A binder at this site on the RecA-superfamily ATPase from Nitrososphaera, a protein possibly involved in signal transduction, faced a patch of mixed chemistry. Aromatic, methionine and proline side chains lay among hydroxyls, amides and carboxylates, so covering the greasy parts risked taking water away from their polar neighbors. All structures and binding effects described here were computed from modelled interfaces, and none was measured.

Target sequence: MGDSREVPERKMAKGRAPTGISEFDAMLNGGFMKGDCVLVTGAAGTGKTNLALQFLYNGVVKYGENAVYVTFEQMPDQIYRDAKNLGMNLEKLEEENRLKVISTSPDVLVQNQDMISEFSSERAERIVIDSISYFELSRKNSVRDEIYTLIRYLKTKGATSMLLHEAQADTAHGFGSYDHGLSFLADTVVVLKYVEIESAIRRAVAILKMRGSDHEKTLREIRITSKGIEVGGSFEQWEGVLSGAPHKSFALRVSKAFGGI

Starting nanobody: QVQLVESGGGLVQAGGSLRLSCAASGSISSVLTAGWYRQAPGKQRELVAAIDYSGGIAYADSVKGRFTLSRDNAKNTVYLQMNSLKPEDTAVYYCNVFKRRSYWGQGTQVTVSS

In silico complex, binder last:
């Protein structure tokens, strides 16, 4: 007879799903809320895929979870190679039935959502969708409803999910008009962005929203290294020392880009 | 970019078979998915069968065991073998491939008489 692992109670108890990136988990007050939907938005090259891969990999190797990576963009061999360059052997984890890479289309996913959760005898605890921007290319008139339905599905399965979204530069339509209100649907919103500090282009992360938990309120620098994402210091320390330097806060620029969070 | 031409539709009696073909104007070896959808009058377009990059195939529950999806990358062609056809299989069948976006054929009518 197997022991009761109290699996049915995990959705109700709202534990944490840490990323395994210590400094980022500290920003999240210990990690994402287990079972929640996370929107990760940012421009190309800001580290969305790296964060997502680390989230899944660490879920498996550090926390004993099952994981699924869904991509609408890349073949699995490209994902394996990119992860391996960061020291993450996803192919081995897939051979062990602890992780699955699914290269599919929005149309197939919408009509066959069970493909996400049925990869083994145990359900996936972590799921990444890379990228929900591809829904916009396929289904302009129903995008929000389809993403909402996907979010509801993921939450009823108890997965901690990360939905990647490609941020747009400035547009003639103003900020926020192209996100389809996605930030309101997610439990947590993470923004990855390029910033200019003292004539240098840097990468930054902020947590704009996290339902049910406290979180770091400031913009933090990040670096993308051969070992993955590393979280550095706050930019507010620099602004307080640089009296008279012209700055718009990251939060103000994000509000302008994404419709006034 | 990718043009898709369906063929093989038509009228058939219940219990019969048809083979749909979809010829692509470009390579399909690098697409993420390829497959078939169908739409009956007044209904939403629904997935019939799709094959992904890794060779995994998804079938609608209503066609499992009766329909077989295959592809020939050398000929840039996707096939749907439809056996044991039923009147409820009557629809316009659309070929689809996905590579960064969806590409759709014009559709081919399949009519199954009772």
């Amino acid at each position: 007879m197997g022991d009761s692992r109290e699996v049915p109670e995990r959705k109700m108890a709202k534990g944490r799903a840490p990323t395994g990136i210590s400094e980022f988990d500290a920003m999240l007050n210990g990690g994402f809320m287990k079972g929640d939907c996370v929107l990760v938005t940012g421009a190309a090259g800001t580290g969305k895929t790296n964060l997502a891969l680390q989230f899944l990999y660490n879920g498996v190797v550090k926390y004993g979870e099952n994981a699924v990576y869904v991509t609408f963009e890349q073949m699995p061999d490209q994902i394996y190679r990119d992860a391996k360059n960061l020291g993450m052997n996803l192919e081995k984890l897939e051979e062990e039935n602890r992780l699955k890479v699914i290269s599919t289309s929005p149309d197939v996913l919408v009509q066959n959502q069970d493909m996400i959760s049925e990869f083994s005898s145990e359900r996936a605890e972590r799921i990444v969708i890379d990228s929900i921007s591809y829904f916009e290319l396929s289904r302009k008139n129903s995008v929000r409803d389809e993403i909402y339905t996907l979010i509801r599905y993921l939450k009823t399965k108890g997965a901690t999910s990360m939905l990647l979204h490609e941020a747009q530069a400035d547009t003639a339509h103003g900020f926020g008009s192209y996100d389809h209100g996605l930030s309101f649907l997610a439990d947590t919103v993470v923004v990855l962005k390029y910033v200019e500090i003292e004539s240098a282009i840097r990468r930054a992360v902020a947590i704009l929203k996290m339902r049910g938990s406290d979180h770091e309120k400031t913009l933090r620098e990040i670096r993308i290294t051969s070992k993955g994402i590393e979280v550095g210091g706050s930019f507010e320390q620099w602004e307080g020392v640089l009296s008279g330097a012209p700055h718009k806060s990251f939060a103000l620029r994000v509000s302008k880009a994404f419709g006034g969070i | 970019q990718v043009q898709l031409v369906e063929s093989g539709g038509g009228l058939v009696q219940a219990g019969g078979s048809l083979r749909l073909s979809c010829a692509a104007s470009g390579s399909i070896s690098s697409v993420l998915t390829a497959g078939w959808y169908r739409q009956a009058p007044g209904k939403q377009r629904e997935l019939v069968a799709a094959i992904d990059y890794s060779g995994g195939i998804a079938y609608a529950d209503s066609v499992k065991g009766r329909f077989t999806l295959s592809r020939d990358n050398a000929k840039n062609t996707v096939y749907l073998q439809m056996n044991s056809l039923k009147p409820e299989d009557t629809a316009v069948y659309y070929c689809n491939v996905f590579k960064r976006r969806s590409y759709w054929g014009q559709g081919t009518q399949v009519t199954v008489s009772s």

Residues are numbered sequentially along each chain, without an antibody numbering scheme. At the start, the nanobody's L32 and T33 in CDR1, Y53 in CDR2, and F98 and R100 in CDR3 lay against the target, as did framework residues Y37 and L47.

## Mutant 1: F98->Y

Next to the starting nanobody, the F98->Y mutant was predicted to bind better. In CDR3, F98 had packed against target F72, S105, P106 and Y134. Tyrosine kept all but Y134 and added a hydrogen bond to the F72 backbone, which plausibly outweighed the loss of the bond from binder T33 to target S105. This became the parent sequence.

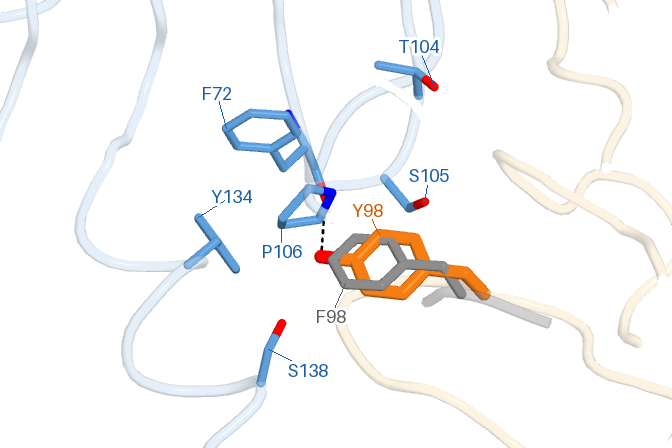
F98->Y near target F72, S105, P106 and Y134, with the old side chain gray, the new one orange and target residues blue. Only one of the repeated predictions is pictured each time, with dashes for its possible hydrogen bonds; only those that persist from model to model count as bonds in the text.

## Mutant 2: L32->D/Y53->S

With L32->D/Y53->S, predicted affinity fell sharply. L32 had rested on target F72, E73, M75, S103 and T104, and Y53 on M75 and P76, but the mutant found no reliable placement. Both substitutions removed nonpolar surface, and aspartate could have repelled E73, so either might have been responsible.

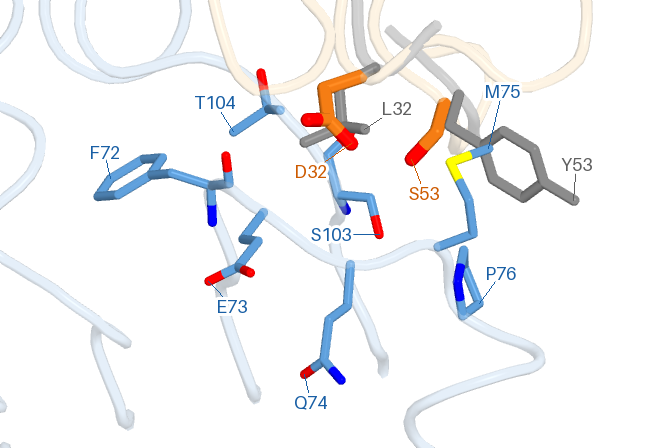
L32->D/Y53->S laid onto the parent's pose, near target F72, E73, M75 and P76.

## Mutant 3: L32->Y/Y98->Q

The model suggested that L32->Y/Y98->Q left affinity far lower than before. No dependable binding mode emerged. Both original side chains had touched target F72, and the pair of changes may have crowded it from CDR1 while uncovering it from CDR3.

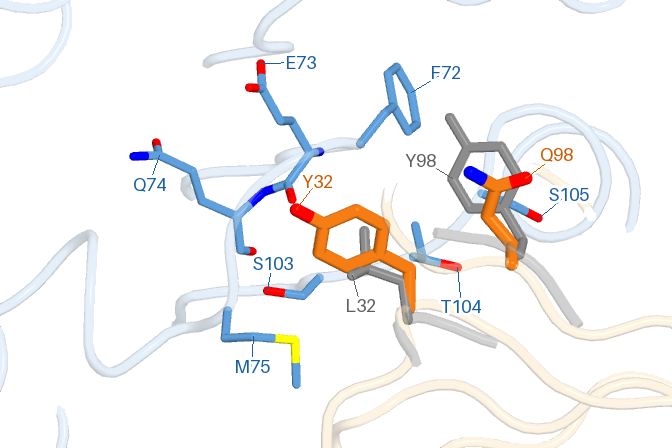
L32->Y/Y98->Q superimposed on the parent's pose, beside target F72, E73, M75 and S105.

## Mutant 4: L32->R

Compared with the parent sequence, L32->R was predicted to bind much worse. Arginine might in principle have paired with target E73, but the complex could not be modelled with confidence. I inferred that the space by target F72 and M75 suited a compact hydrocarbon better than a long, charged chain.

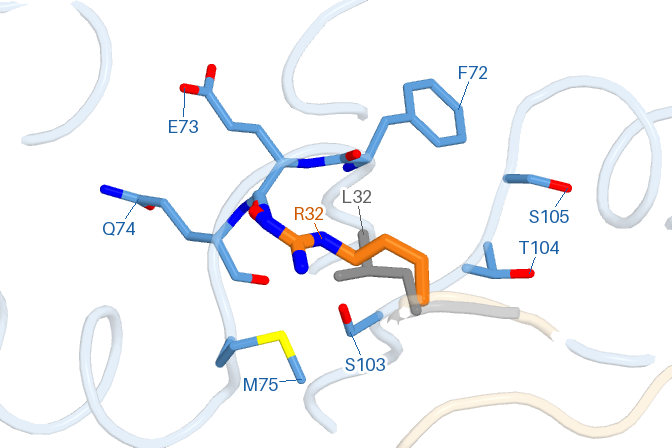
L32->R beside target F72, E73, M75 and T104.

## Mutant 5: T33->E/Y53->S

When the binder carried T33->E/Y53->S, its computed affinity dropped steeply. T33 had packed on target T104, S105 and V108, and the mutant's placement was uncertain. It combined a new charge there with removal of the ring over target M75 and P76, and the two effects could not yet be separated.

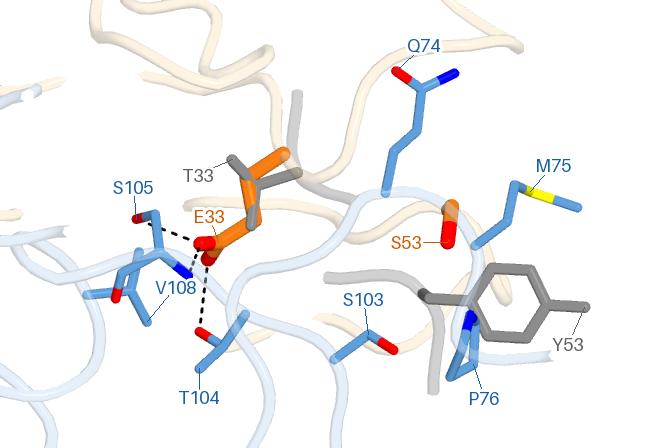
T33->E/Y53->S with target M75, P76, T104, S105 and V108.

## Mutant 6: T33->E

In the model, T33->E alone left affinity far below the parent's. Glutamate still packed on target T104 and V108 and even hydrogen-bonded to T104 and S105. However, binder L32 lost contact with T104, and binder Y37 lost a hydrogen bond to target D107. New contacts elsewhere did not compensate, perhaps because a large, charged side chain was costly to bury here.

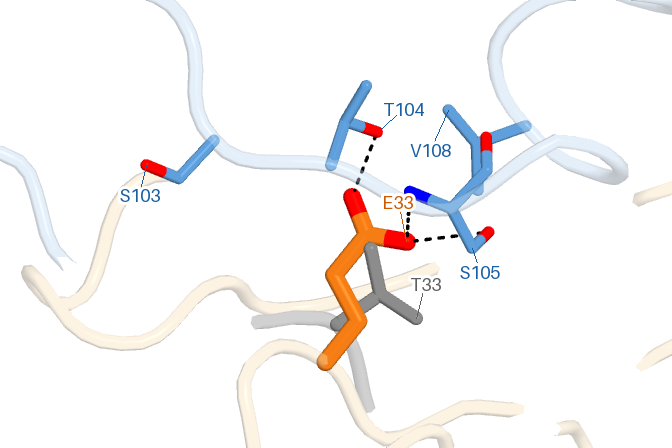
T33->E among target S103, T104, S105 and V108.

## Mutant 7: A50->F/Y53->L

Against the parent sequence, the CDR2 mutant A50->F/Y53->L was predicted to bind worse. Phenylalanine packed on target V108, which alanine had only grazed, but leucine did not keep the tyrosine's contacts with M75 and P76. The binder shifted, and its L32 also left M75. Either the added bulk or the missing ring could have caused this.

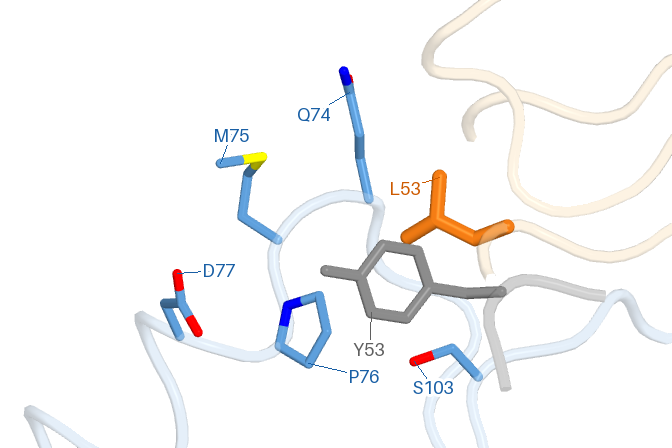
Y53->L near target Q74, M75, P76 and S103.

## Mutant 8: Y53->H/Y59->Q

With Y53->H/Y59->Q, both in CDR2, predicted affinity rose. Histidine kept a flat ring on target M75 and P76, while glutamine made no lasting contact where Y59 had brushed target Q111. The backbone of binder L47 gained a hydrogen bond to Q111, although Y37 lost its bond to target D107. The contacts did not single out a cause, and both substitutions entered the parent sequence.

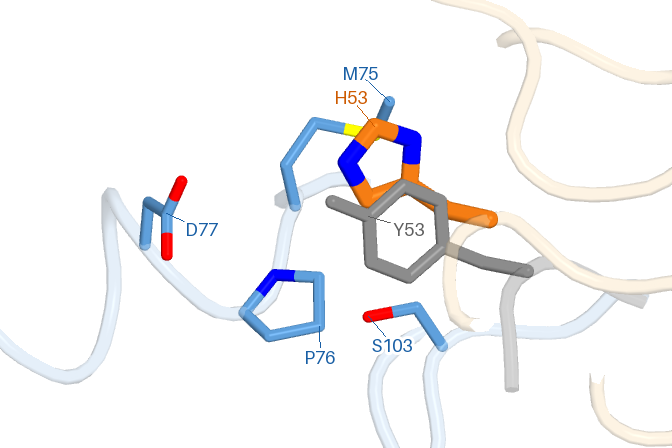
Y53->H beside target M75, P76, D77 and S103.

## Mutant 9: Q59->N

The model put affinity after Q59->N about where it had been. Neither amide touched the target consistently, so shortening the side chain had little to disturb. The parent kept Q59.

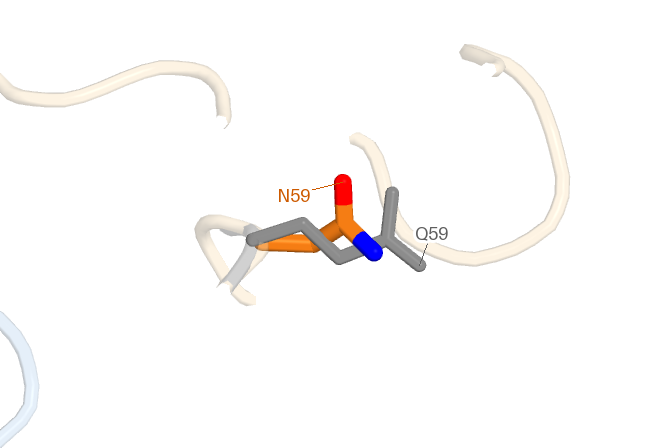
Q59->N, with no target residue close enough to be drawn.

## Mutant 10: Y98->L

Next to the parent sequence, Y98->L was predicted to bind far worse. Y98 had packed on target F72, T104, S105 and P106 and bonded to the F72 backbone, whereas the leucine mutant settled into no convincing pose. Leucine has neither ring nor hydroxyl, and hydrophobicity alone seemed insufficient.

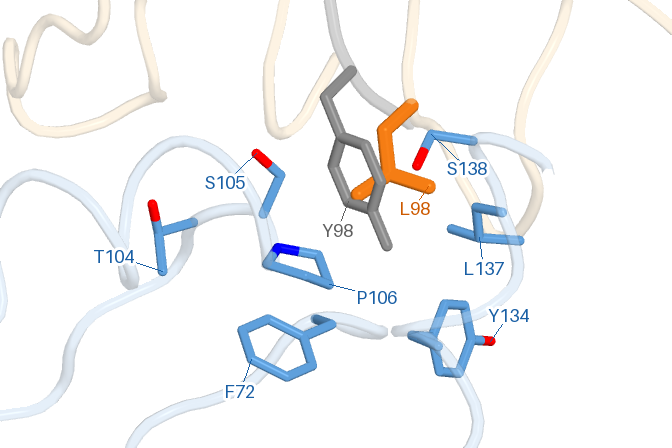
Y98->L near target F72, T104, S105 and P106.

## Mutant 11: S30->M/Y98->L

Given S30->M/Y98->L, the binder lost much of its computed affinity. In CDR1, S30 had just reached target M75, and methionine found no stable partner. L98 gave up the tyrosine's contacts for target Y134, and the binder moved, drawing its L32 off target S103 and T104. Since Y98->L was damaging alone, methionine evidently offered no rescue.

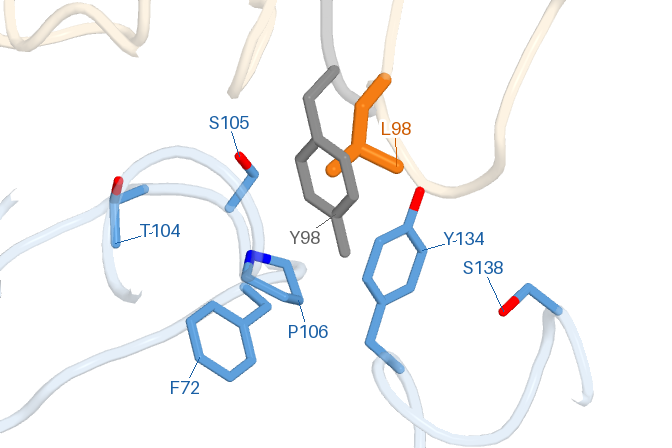
Y98->L in the double mutant, with target F72, S105, P106 and Y134.

## Mutant 12: D52->E

The calculation suggested that D52->E left affinity essentially unchanged. This CDR2 aspartate had skimmed target S103, and the longer glutamate reached T104 with a hydrogen bond. Such a bond may only have repaid the cost of shedding water and ordering the chain. D52 stayed.

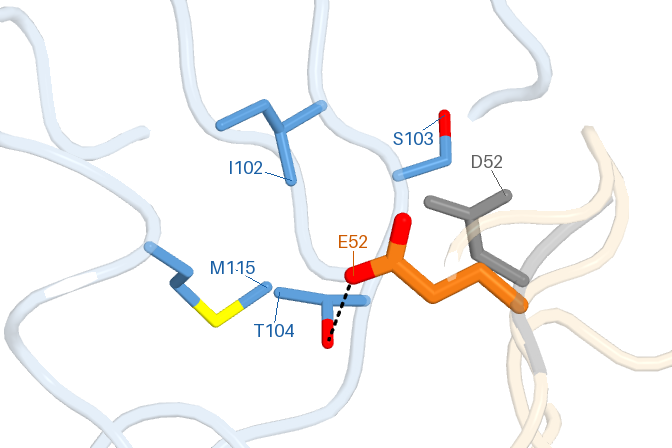
D52->E near target I102, S103, T104 and M115.

## Mutant 13: Y98->Q

Relative to the parent sequence, Y98->Q was predicted to bind much more weakly. No trustworthy pose replaced the tyrosine's hold on target F72 through P106's side of the patch. Glutamine can donate hydrogen bonds but has no broad face for packing. This substitution alone could have accounted for mutant 3, leaving the effect of L32->Y unresolved.

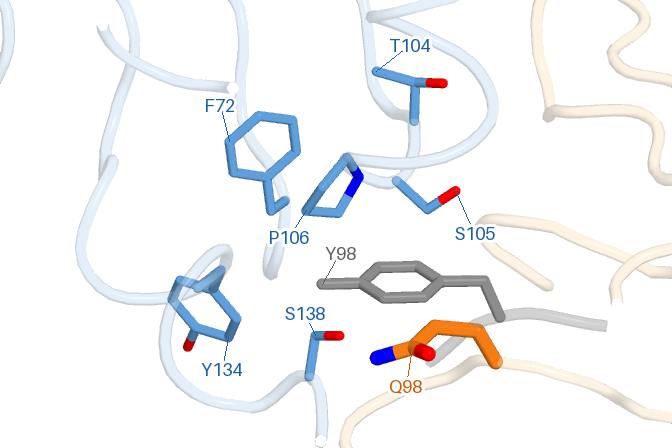
Y98->Q beside target F72, T104, S105 and P106.

## Mutant 14: H53->Y

With H53->Y, predicted affinity held about steady. Both rings packed on target M75 and P76 and appeared interchangeable. That pointed to Y59->Q as the likelier source of the gain in mutant 8, though its mechanism remained unclear. The parent retained H53.

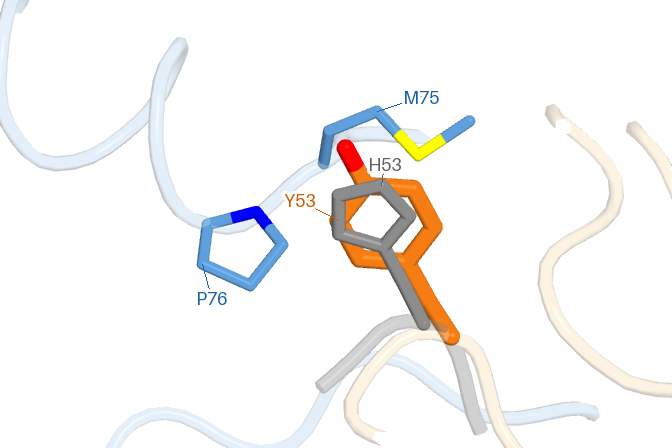
H53->Y against target M75 and P76.

## Mutant 15: T33->A

The model suggested that T33->A left affinity higher than before. Threonine had packed on target T104 and V108, while alanine only brushed S105 and V108. The binder shifted, its Y37 regaining the hydrogen bond to target D107 and its D52 packing on and bonding to T104. Some contacts went, including that of binder L32 with target M75. A smaller side chain probably allowed better seating, consistent with the penalty for glutamate. A33 joined the parent sequence.

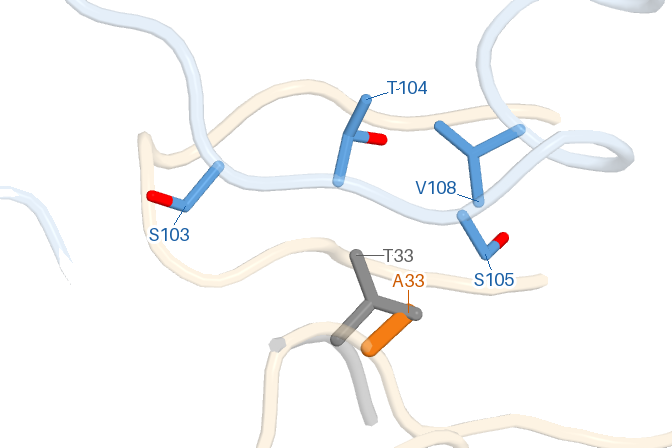
T33->A near target S103, T104, S105 and V108.

## Mutant 16: Y98->Q

Next to this new parent sequence, Y98->Q was predicted to bind far worse. Glutamine only grazed target F72, S105 and Y134, losing the tyrosine's packing and its bond to the F72 backbone. Binder S54 also let go of target I102 and S103. The ring apparently mattered just as much in the shifted pose.

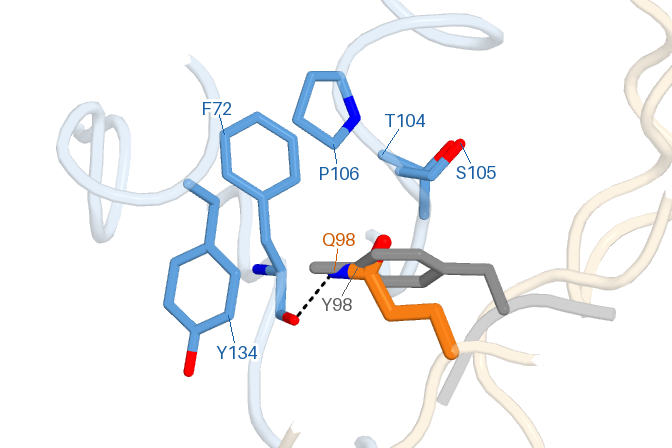
Y98->Q in the A33 background, with target F72, S105, P106 and Y134.

## What the target asked of a binder

The best design was mutant 15, carrying T33->A/Y53->H/Y59->Q/F98->Y. It had a confidently modelled interface and was predicted to bind far better than the starting nanobody.

Final sequence: QVQLVESGGGLVQAGGSLRLSCAASGSISSVLAAGWYRQAPGKQRELVAAIDHSGGIAQADSVKGRFTLSRDNAKNTVYLQMNSLKPEDTAVYYCNVYKRRSYWGQGTQVTVSS

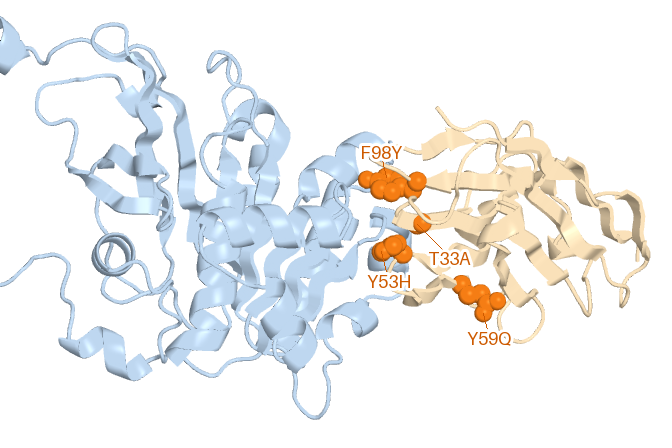
The final complex, with the target pale blue, the binder pale orange and side chains that differ from the start as orange spheres.

The predictions favored an aromatic ring at binder position 98, best of all tyrosine, which lay on target F72, S105 and P106 and bonded to the F72 backbone. They favored keeping leucine at 32 against target F72, E73, S103 and T104, with a small alanine next door at 33. Histidine or tyrosine at 53 covered target M75 and P76, and either amide served at 59.

Polar contacts surrounded this core. Binder Y37 bonded to target D107, D52 to T104, and R100 formed a salt bridge with E73, while CDR2 made backbone hydrogen bonds with target S103, Q111 and N112.

The predictions disfavored leucine or glutamine at binder 98, arginine at 32 and glutamate at 33. Every mutant lacking a ring at 53 also fared worse, though always with a second substitution present. Overall, the model favored preserving ring packing and leaving the binder room to settle, and an extra hydrogen bond did not by itself guarantee a gain.